Target, a bacterial Smr domain-containing protein: MSRHDRDPKRKSPPPRQTDWVAPTFQERQVDKAKRLALETGALSLDQELALAAFDRSLPQVDFHGLTRGDVPFEIDRLVRENPGRCVRIIYGHGRGIMANEVMSYVHRMQIRRNSPVLGLREDANMASVIVRVK

Starting binder: SLLREAERARDRYRRLAEADGETPRDRRHYREIADGFAEILAMIRRDGMNAEARDAILRFGLIISIVESGRIRRRRARRAA

A model of the two together, with the target as the first chain:
Amino acid sequence: MSRHDRDPKRKSPPPRQTDWVAPTFQERQVDKAKRLALETGALSLDQELALAAFDRSLPQVDFHGLTRGDVPFEIDRLVRENPGRCVRIIYGHGRGIMANEVMSYVHRMQIRRNSPVLGLREDANMASVIVRVK
Amino acid sequence: SLLREAERARDRYRRLAEADGETPRDRRHYREIADGFAEILAMIRRDGMNAEARDAILRFGLIISIVESGRIRRRRARRAA
Repeated sequence: MSRHDRDPKRKSPPPRQTDWVAPTFQERQVDKAKRLALETGALSLDQELALAAFDRSLPQVDFHGLTRGDVPFEIDRLVRENPGRCVRIIYGHGRGIMANEVMSYVHRMQIRRNSPVLGLREDANMASVIVRVK
Repeated sequence: SLLREAERARDRYRRLAEADGETPRDRRHYREIADGFAEILAMIRRDGMNAEARDAILRFGLIISIVESGRIRRRRARRAA
């Protein structure tokens, strides 16, 4: 209760720049799925990718405003920095040119010797692909 | 319909949460699923079937998948011990 606060267990003045906001219904569901995943242990690859599709906190890169020339550098960096995690690569709805470039690059990464890509799942609603990194 | 599927899921998992022979962990998981669908159904009654409600039902499909995978794995581990 208190929470009104709450909060954590302190009785400080209300913060002015970091006000606590109650989680939305969607956020509560995602948090429940994450908690249950910890209790069950190992998830299948498909379950990890499906859970990631609902996770707004994924590391990501957004190619809106970038060029096709940026694709190798930005994707390599995103993958290198996030071992063991899912990441989101947003390519946009446009004419599909960036989508094709991103997907071609991720597929080339996937077939490499010692590929860093375990799997992927396209998310048409966000015009993006989710990649599970080794 | 999606509404009827959610109602059936709520009722099914309420029954499983009370069934004899389930472990306390499995009962808690079943109760959480049933309560989740009850909350979604209350949202639909209040606001109608909308995109948020449909997404919420689909997210619970993932939650069910996670719970069932865990139950199967735990049953296999008990038999191996």

The site was mostly a helical stretch of the target from F25 to T40, the loop after it, and a neighbouring helix carrying Q47, A50, L51 and F54. The binder met it with its second and third helices. All structures and changes in binding here were computed, and none was measured. Each candidate was built on the current lead, initially the starting binder, and compared with it. Mutations are always in the binder.

Introducing H29Y sharply lowered the predicted affinity. H29, on the second helix, had rested against target L36 and hydrogen-bonded to target E39. Tyrosine is longer and puts its polar group elsewhere, so it may have been unable to do both jobs. No reliable complex emerged to check this against, and H29 stayed.

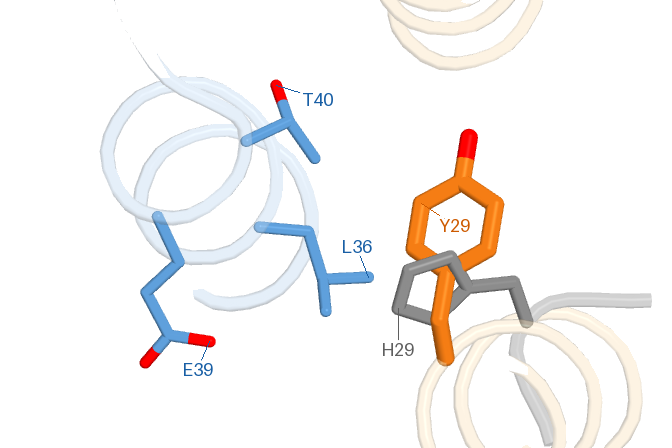
H29Y beside target L36, E39 and T40, with the old side chain in gray, the new one in orange and target residues in blue. Each close-up shows one of several predicted models, with close polar atoms joined by dashes; the text follows the consensus of the predictions, so the two can differ.

With I40L, the complex was predicted to form more readily. Both side chains lay against target F25 from the second helix, but with leucine in place, binder F60 reached that ring too. Moving the branch one carbon away from the backbone probably let the hydrophobic cluster settle better, and leucine also suits a helix well. This became the current lead.

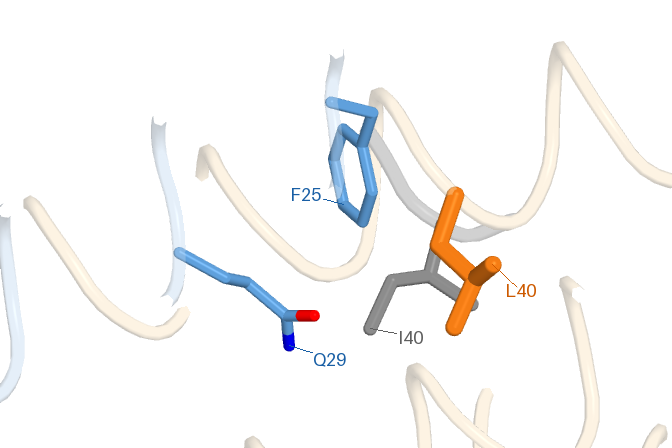
I40L with target F25 and Q29.

I63M made the modelled binding weaker. I63, on the third helix, had fitted against target Q29 and A33, whereas methionine retained only A33. A flexible, unbranched chain seemed to fill this spot less well than isoleucine, and the mutation was dropped.

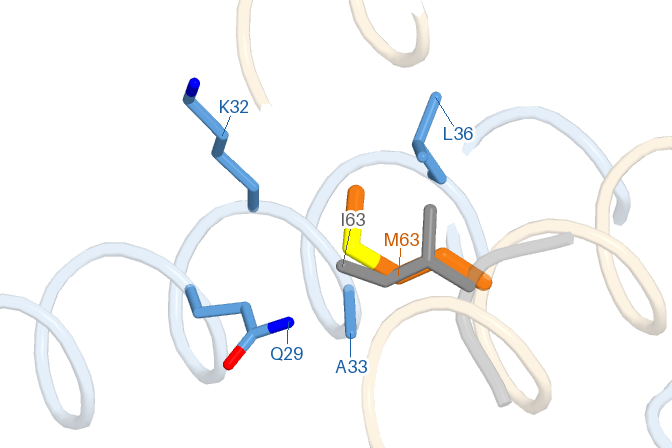
I63M with target Q29, K32, A33 and L36.

As a result of R25K/M43T/F60L/R73Y, much of the predicted affinity was lost. Binder R25 had only grazed target E39, but M43 and F60 had both leaned on target F25, with F60 also touching Q29, and R73 had hydrogen-bonded to the backbone of target A42. Shrinking the side chains around F25 or giving up the arginine's reach could have hurt. The candidate had no trustworthy bound structure, so the blame could not be assigned, and it was discarded.

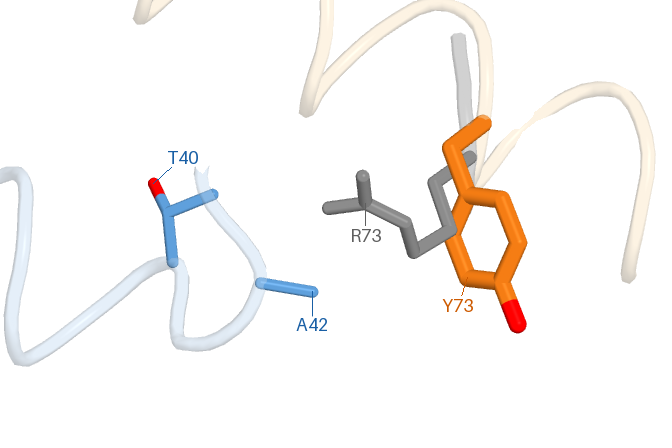
R73Y with target T40 and A42, the variant overlaid on the earlier design's pose.

Versus the current lead, I63T was predicted to bind far worse. Threonine hydrogen-bonded to target Q29, backbone included, and touched K32, but gave up isoleucine's contact with A33. Binder A56 and R59 lost their own hydrogen bonds to Q29, while E52 and A56 picked up target Q26. The new polar contacts apparently could not make up for lost hydrophobic bulk and a rearranged neighbourhood, so I63 remained.

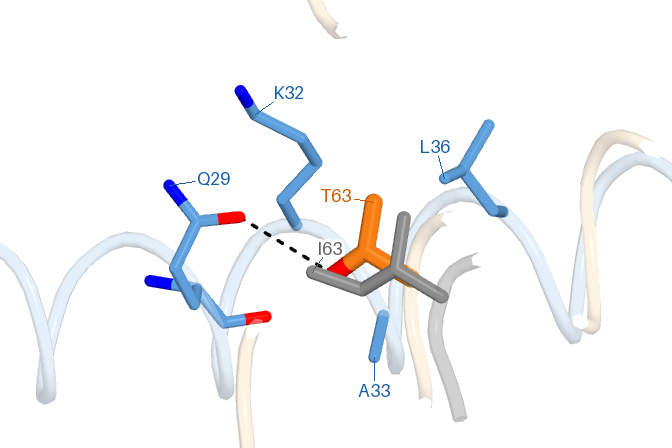
I63T with target Q29, K32, A33 and L36.

Introducing R59L raised the computed affinity. The arginine, on the third helix, had stretched along target Q26, Q29 and F54 and hydrogen-bonded to Q29. Leucine kept the packing with Q29 and F54 without that bond, and the backbone hydrogen bond between binder A56 and Q29 went too. The gain despite these losses suggested that a compact nonpolar group suited the spot better than a long charged one, which is costly to pull out of water. R59L joined I40L in the current lead.

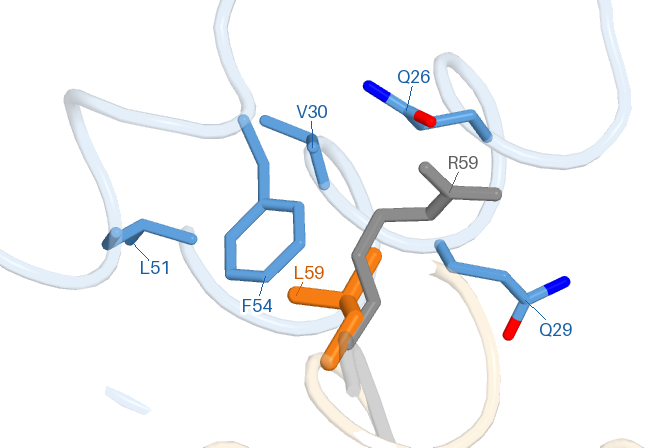
R59L with target Q26, Q29, V30, L51 and F54.

With R28I/L58R/L59A/R74K, the complex was expected to form far less readily. I28 could not replace binder R28's salt bridge to target E39, and A59 still touched target F54 but no longer Q29. R58 merely brushed target F54 and A124, while K74 lost the arginine's faint contact with target T40. Binder L62 and I63 gained some packing, but R73 let go of the T40 backbone. The missing salt bridge and the smaller residue at 59 were plausible causes, though neither was tested alone. None of these mutations was kept.

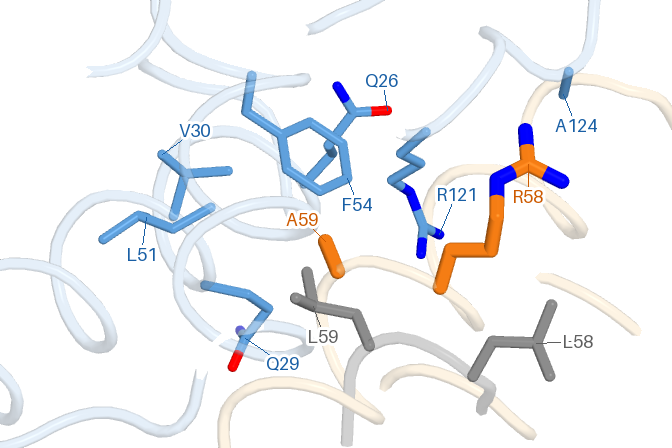
L59A and L58R with target Q26, Q29, V30, L51, F54, R121 and A124.

R25I/F60N/S65D/S69T made the predicted binding stronger. N60 exchanged phenylalanine's packing with target F25 and Q29 for a hydrogen bond to Q29, a natural pairing of amides. D65 gave up serine's hydrogen bonding to target Q47, T69 preserved its own bond to Q47, and I25 made no lasting target contact where arginine had made little.

Nearby, binder L58 settled onto target F54 and L59 reached Q26, while L62 drew away from Q47 and F54. Binder R28 also came close to the like charge of target R35. With such mixed changes, no single mutation could take the credit, and the whole set went into the current lead.

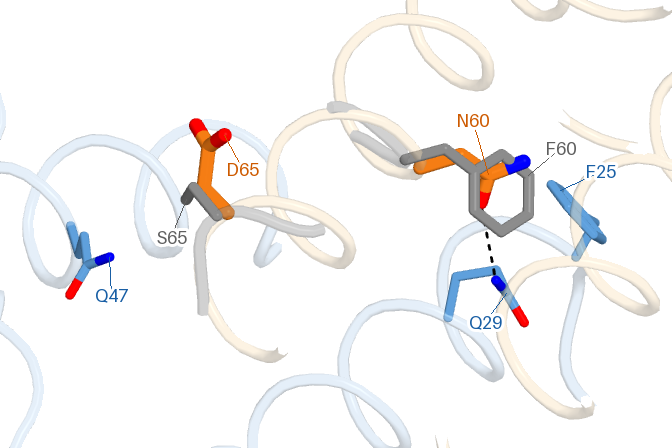
F60N and S65D with target F25, Q29 and Q47.

As a result of L59Y, predicted affinity fell steeply. L59 had by then been nestled among target Q26, Q29, V30 and F54, and tyrosine held only Q29 and F54. Binder L58 came off F54 and I63 came off Q29, while I66 and T69 picked up target T40. The large, rigid ring probably displaced the third helix, and leucine was retained.

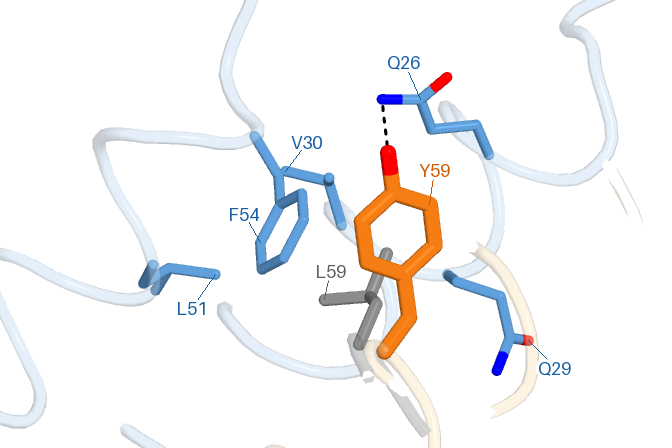
L59Y with target Q26, Q29, V30, L51 and F54.

Versus the current lead, E5R/L40I/G61L/R71P was modelled as binding worse. Binder positions 5 and 61 had no stable target contact before or after, P71 just skimmed target T40, and I40 still met target F25. Binder E32, L59 and I63 lost packing with target K32, Q26 and Q29, respectively. Undoing the earlier I40L gain probably contributed, but a proline in the third helix could also have mattered. The set was rejected.

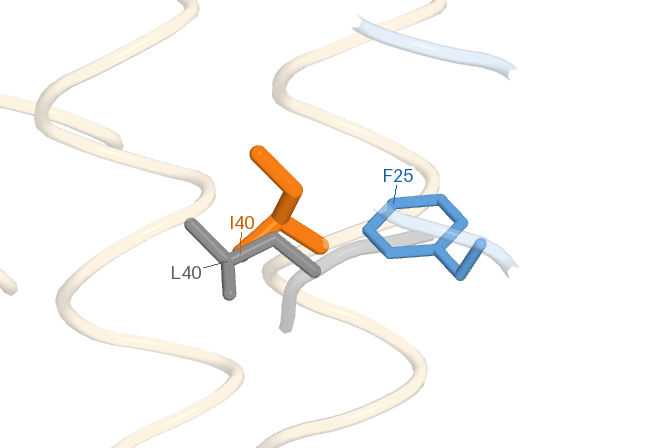
L40I with target F25.

Introducing E32Q/G36M/D55L/L62V greatly lowered the expected affinity. Binder E32 had formed a salt bridge with target R35 and lain against K32, with a backbone hydrogen bond there too. G36 had sat just within reach of target F25, Q29 and K32, D55 against F54, and L62 against A50 and L51. Neutralising E32, crowding the glycine's space or shortening L62 could each have done harm, but no dependable pose was found to tell them apart. The current lead stood.

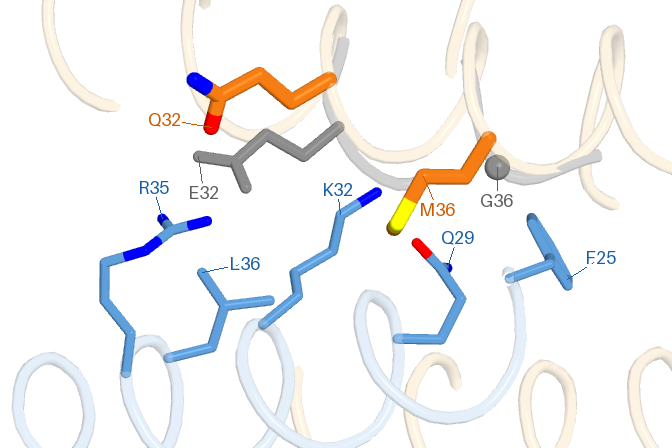
E32Q and G36M with target F25, Q29, K32, R35 and L36, the variant overlaid on the earlier design's pose.

With I63V, the complex was predicted to form less readily. Isoleucine's close contact with target Q29 and A33 dwindled to glancing touches on Q29, K32, A33 and L36, although binder I66 picked up A33. Valine has the same branching but one carbon fewer, and it seemed too short to reach properly. It was not adopted.

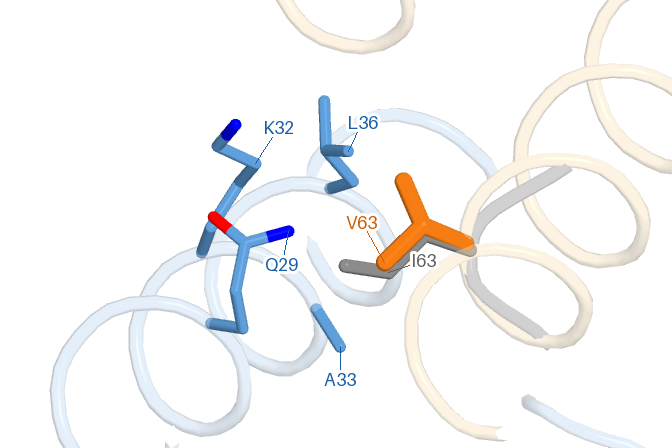
I63V with target Q29, K32, A33 and L36.

I66V made the computed binding weaker. At this third-helix position, both residues touched target L36, A37 and L43, so the contacts alone did not explain the result. Valine may simply have filled that hydrophobic patch less completely, and I66 stayed.

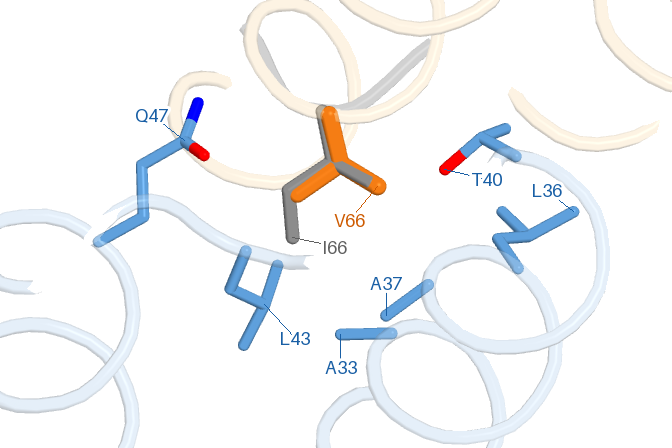
I66V with target A33, L36, A37, T40, L43 and Q47.

As a result of I63Y, a great deal of predicted affinity was lost. Tyrosine kept target A33 but left Q29 and spread across K32 and L36. Binder V67 gained contact with L36, while E32 lost its packing against K32. The ring likely overfilled the space and intruded on its neighbours, so isoleucine was kept again.

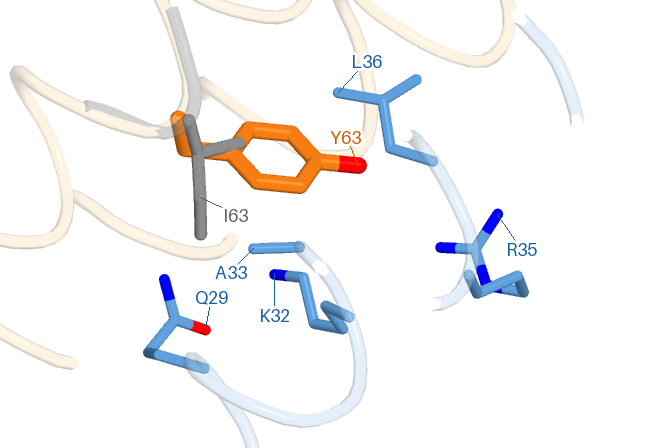
I63Y with target Q29, K32, A33, R35 and L36.

Versus the current lead, T69P was expected to bind worse. T69 had hydrogen-bonded to target Q47, and proline made no consistent target contact. Binder D65 gained a backbone hydrogen bond to Q47 and V67 met target L36, but R73 lost its bond to the A42 backbone. Proline lacks the hydroxyl shared by serine and threonine and can bend a helix, either of which could explain the drop. T69 was retained.

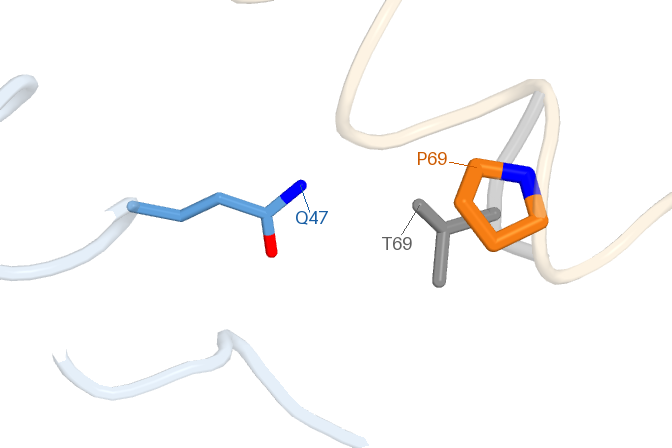
T69P with target Q47.

Introducing L58F lowered the predicted affinity. Leucine had rested on target F54, and phenylalanine added A50, with binder L62 also reaching Q47. Farther along the third helix, however, T69 lost its hydrogen bond to target Q47 and R73 its bond to the T40 backbone. The larger ring may have shifted the helix enough to cost more than it gained, and it was left out.

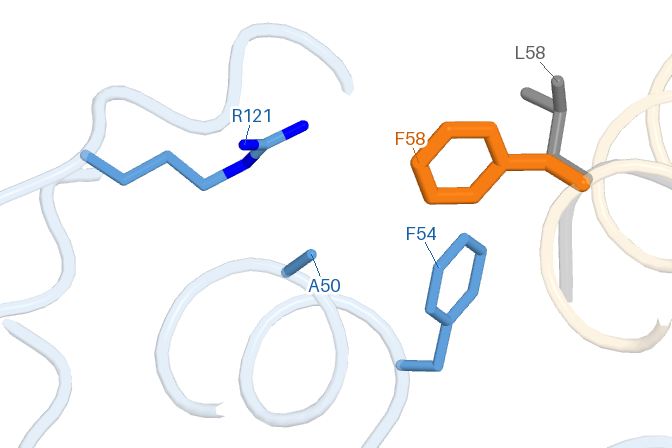
L58F with target A50, F54 and R121.

The best design overall carried R25I/I40L/R59L/F60N/S65D/S69T. It was predicted to bind far better than the starting binder, with a confidently modelled interface.

Final binder: SLLREAERARDRYRRLAEADGETPIDRRHYREIADGFAELLAMIRRDGMNAEARDAILLNGLIIDIVETGRIRRRRARRAA

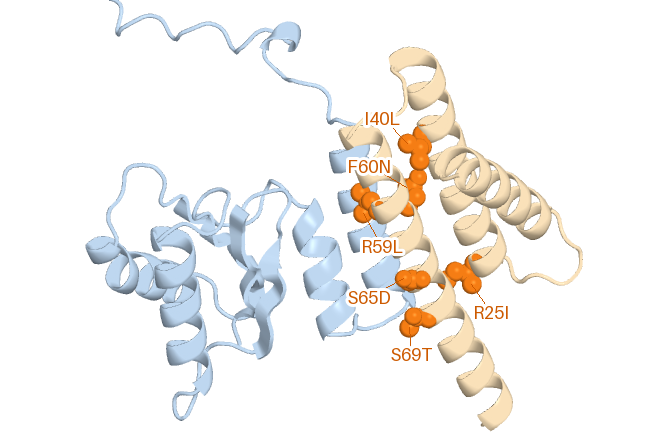
The final complex, with the target in pale blue, the binder in pale orange and side chains that differ from the start as orange spheres.

For this target, the predictions favored closely fitted, medium-sized aliphatic side chains along the binder's third helix. That meant leucine at 58 against target F54, leucine at 59 among Q26, Q29, V30 and F54, isoleucine at 63 on Q29 and A33, and isoleucine at 66 on L36, A37 and L43. On the second helix, leucine was preferred to isoleucine at 40, against target F25. Binder M43 on F25 and L62 on A50 and L51 extended the nonpolar face, though neither was varied alone.

Around that core, the favored design kept polar partners: binder H29 and R28 for target E39, E32 for R35, N60 for Q29, a hydroxyl at 69 for Q47, and R73 for the backbone of T40 and A42. Only H29 and T69 were tested singly, so the case for the others was less direct.

The predictions argued against larger aromatic rings at 29, 58, 59 and 63, valine at 63 or 66, methionine or threonine at 63, and proline at 69. An added hydrogen bond or a broader contact did not reliably help, and a good fit that left the neighbouring contacts in place generally seemed to count for more.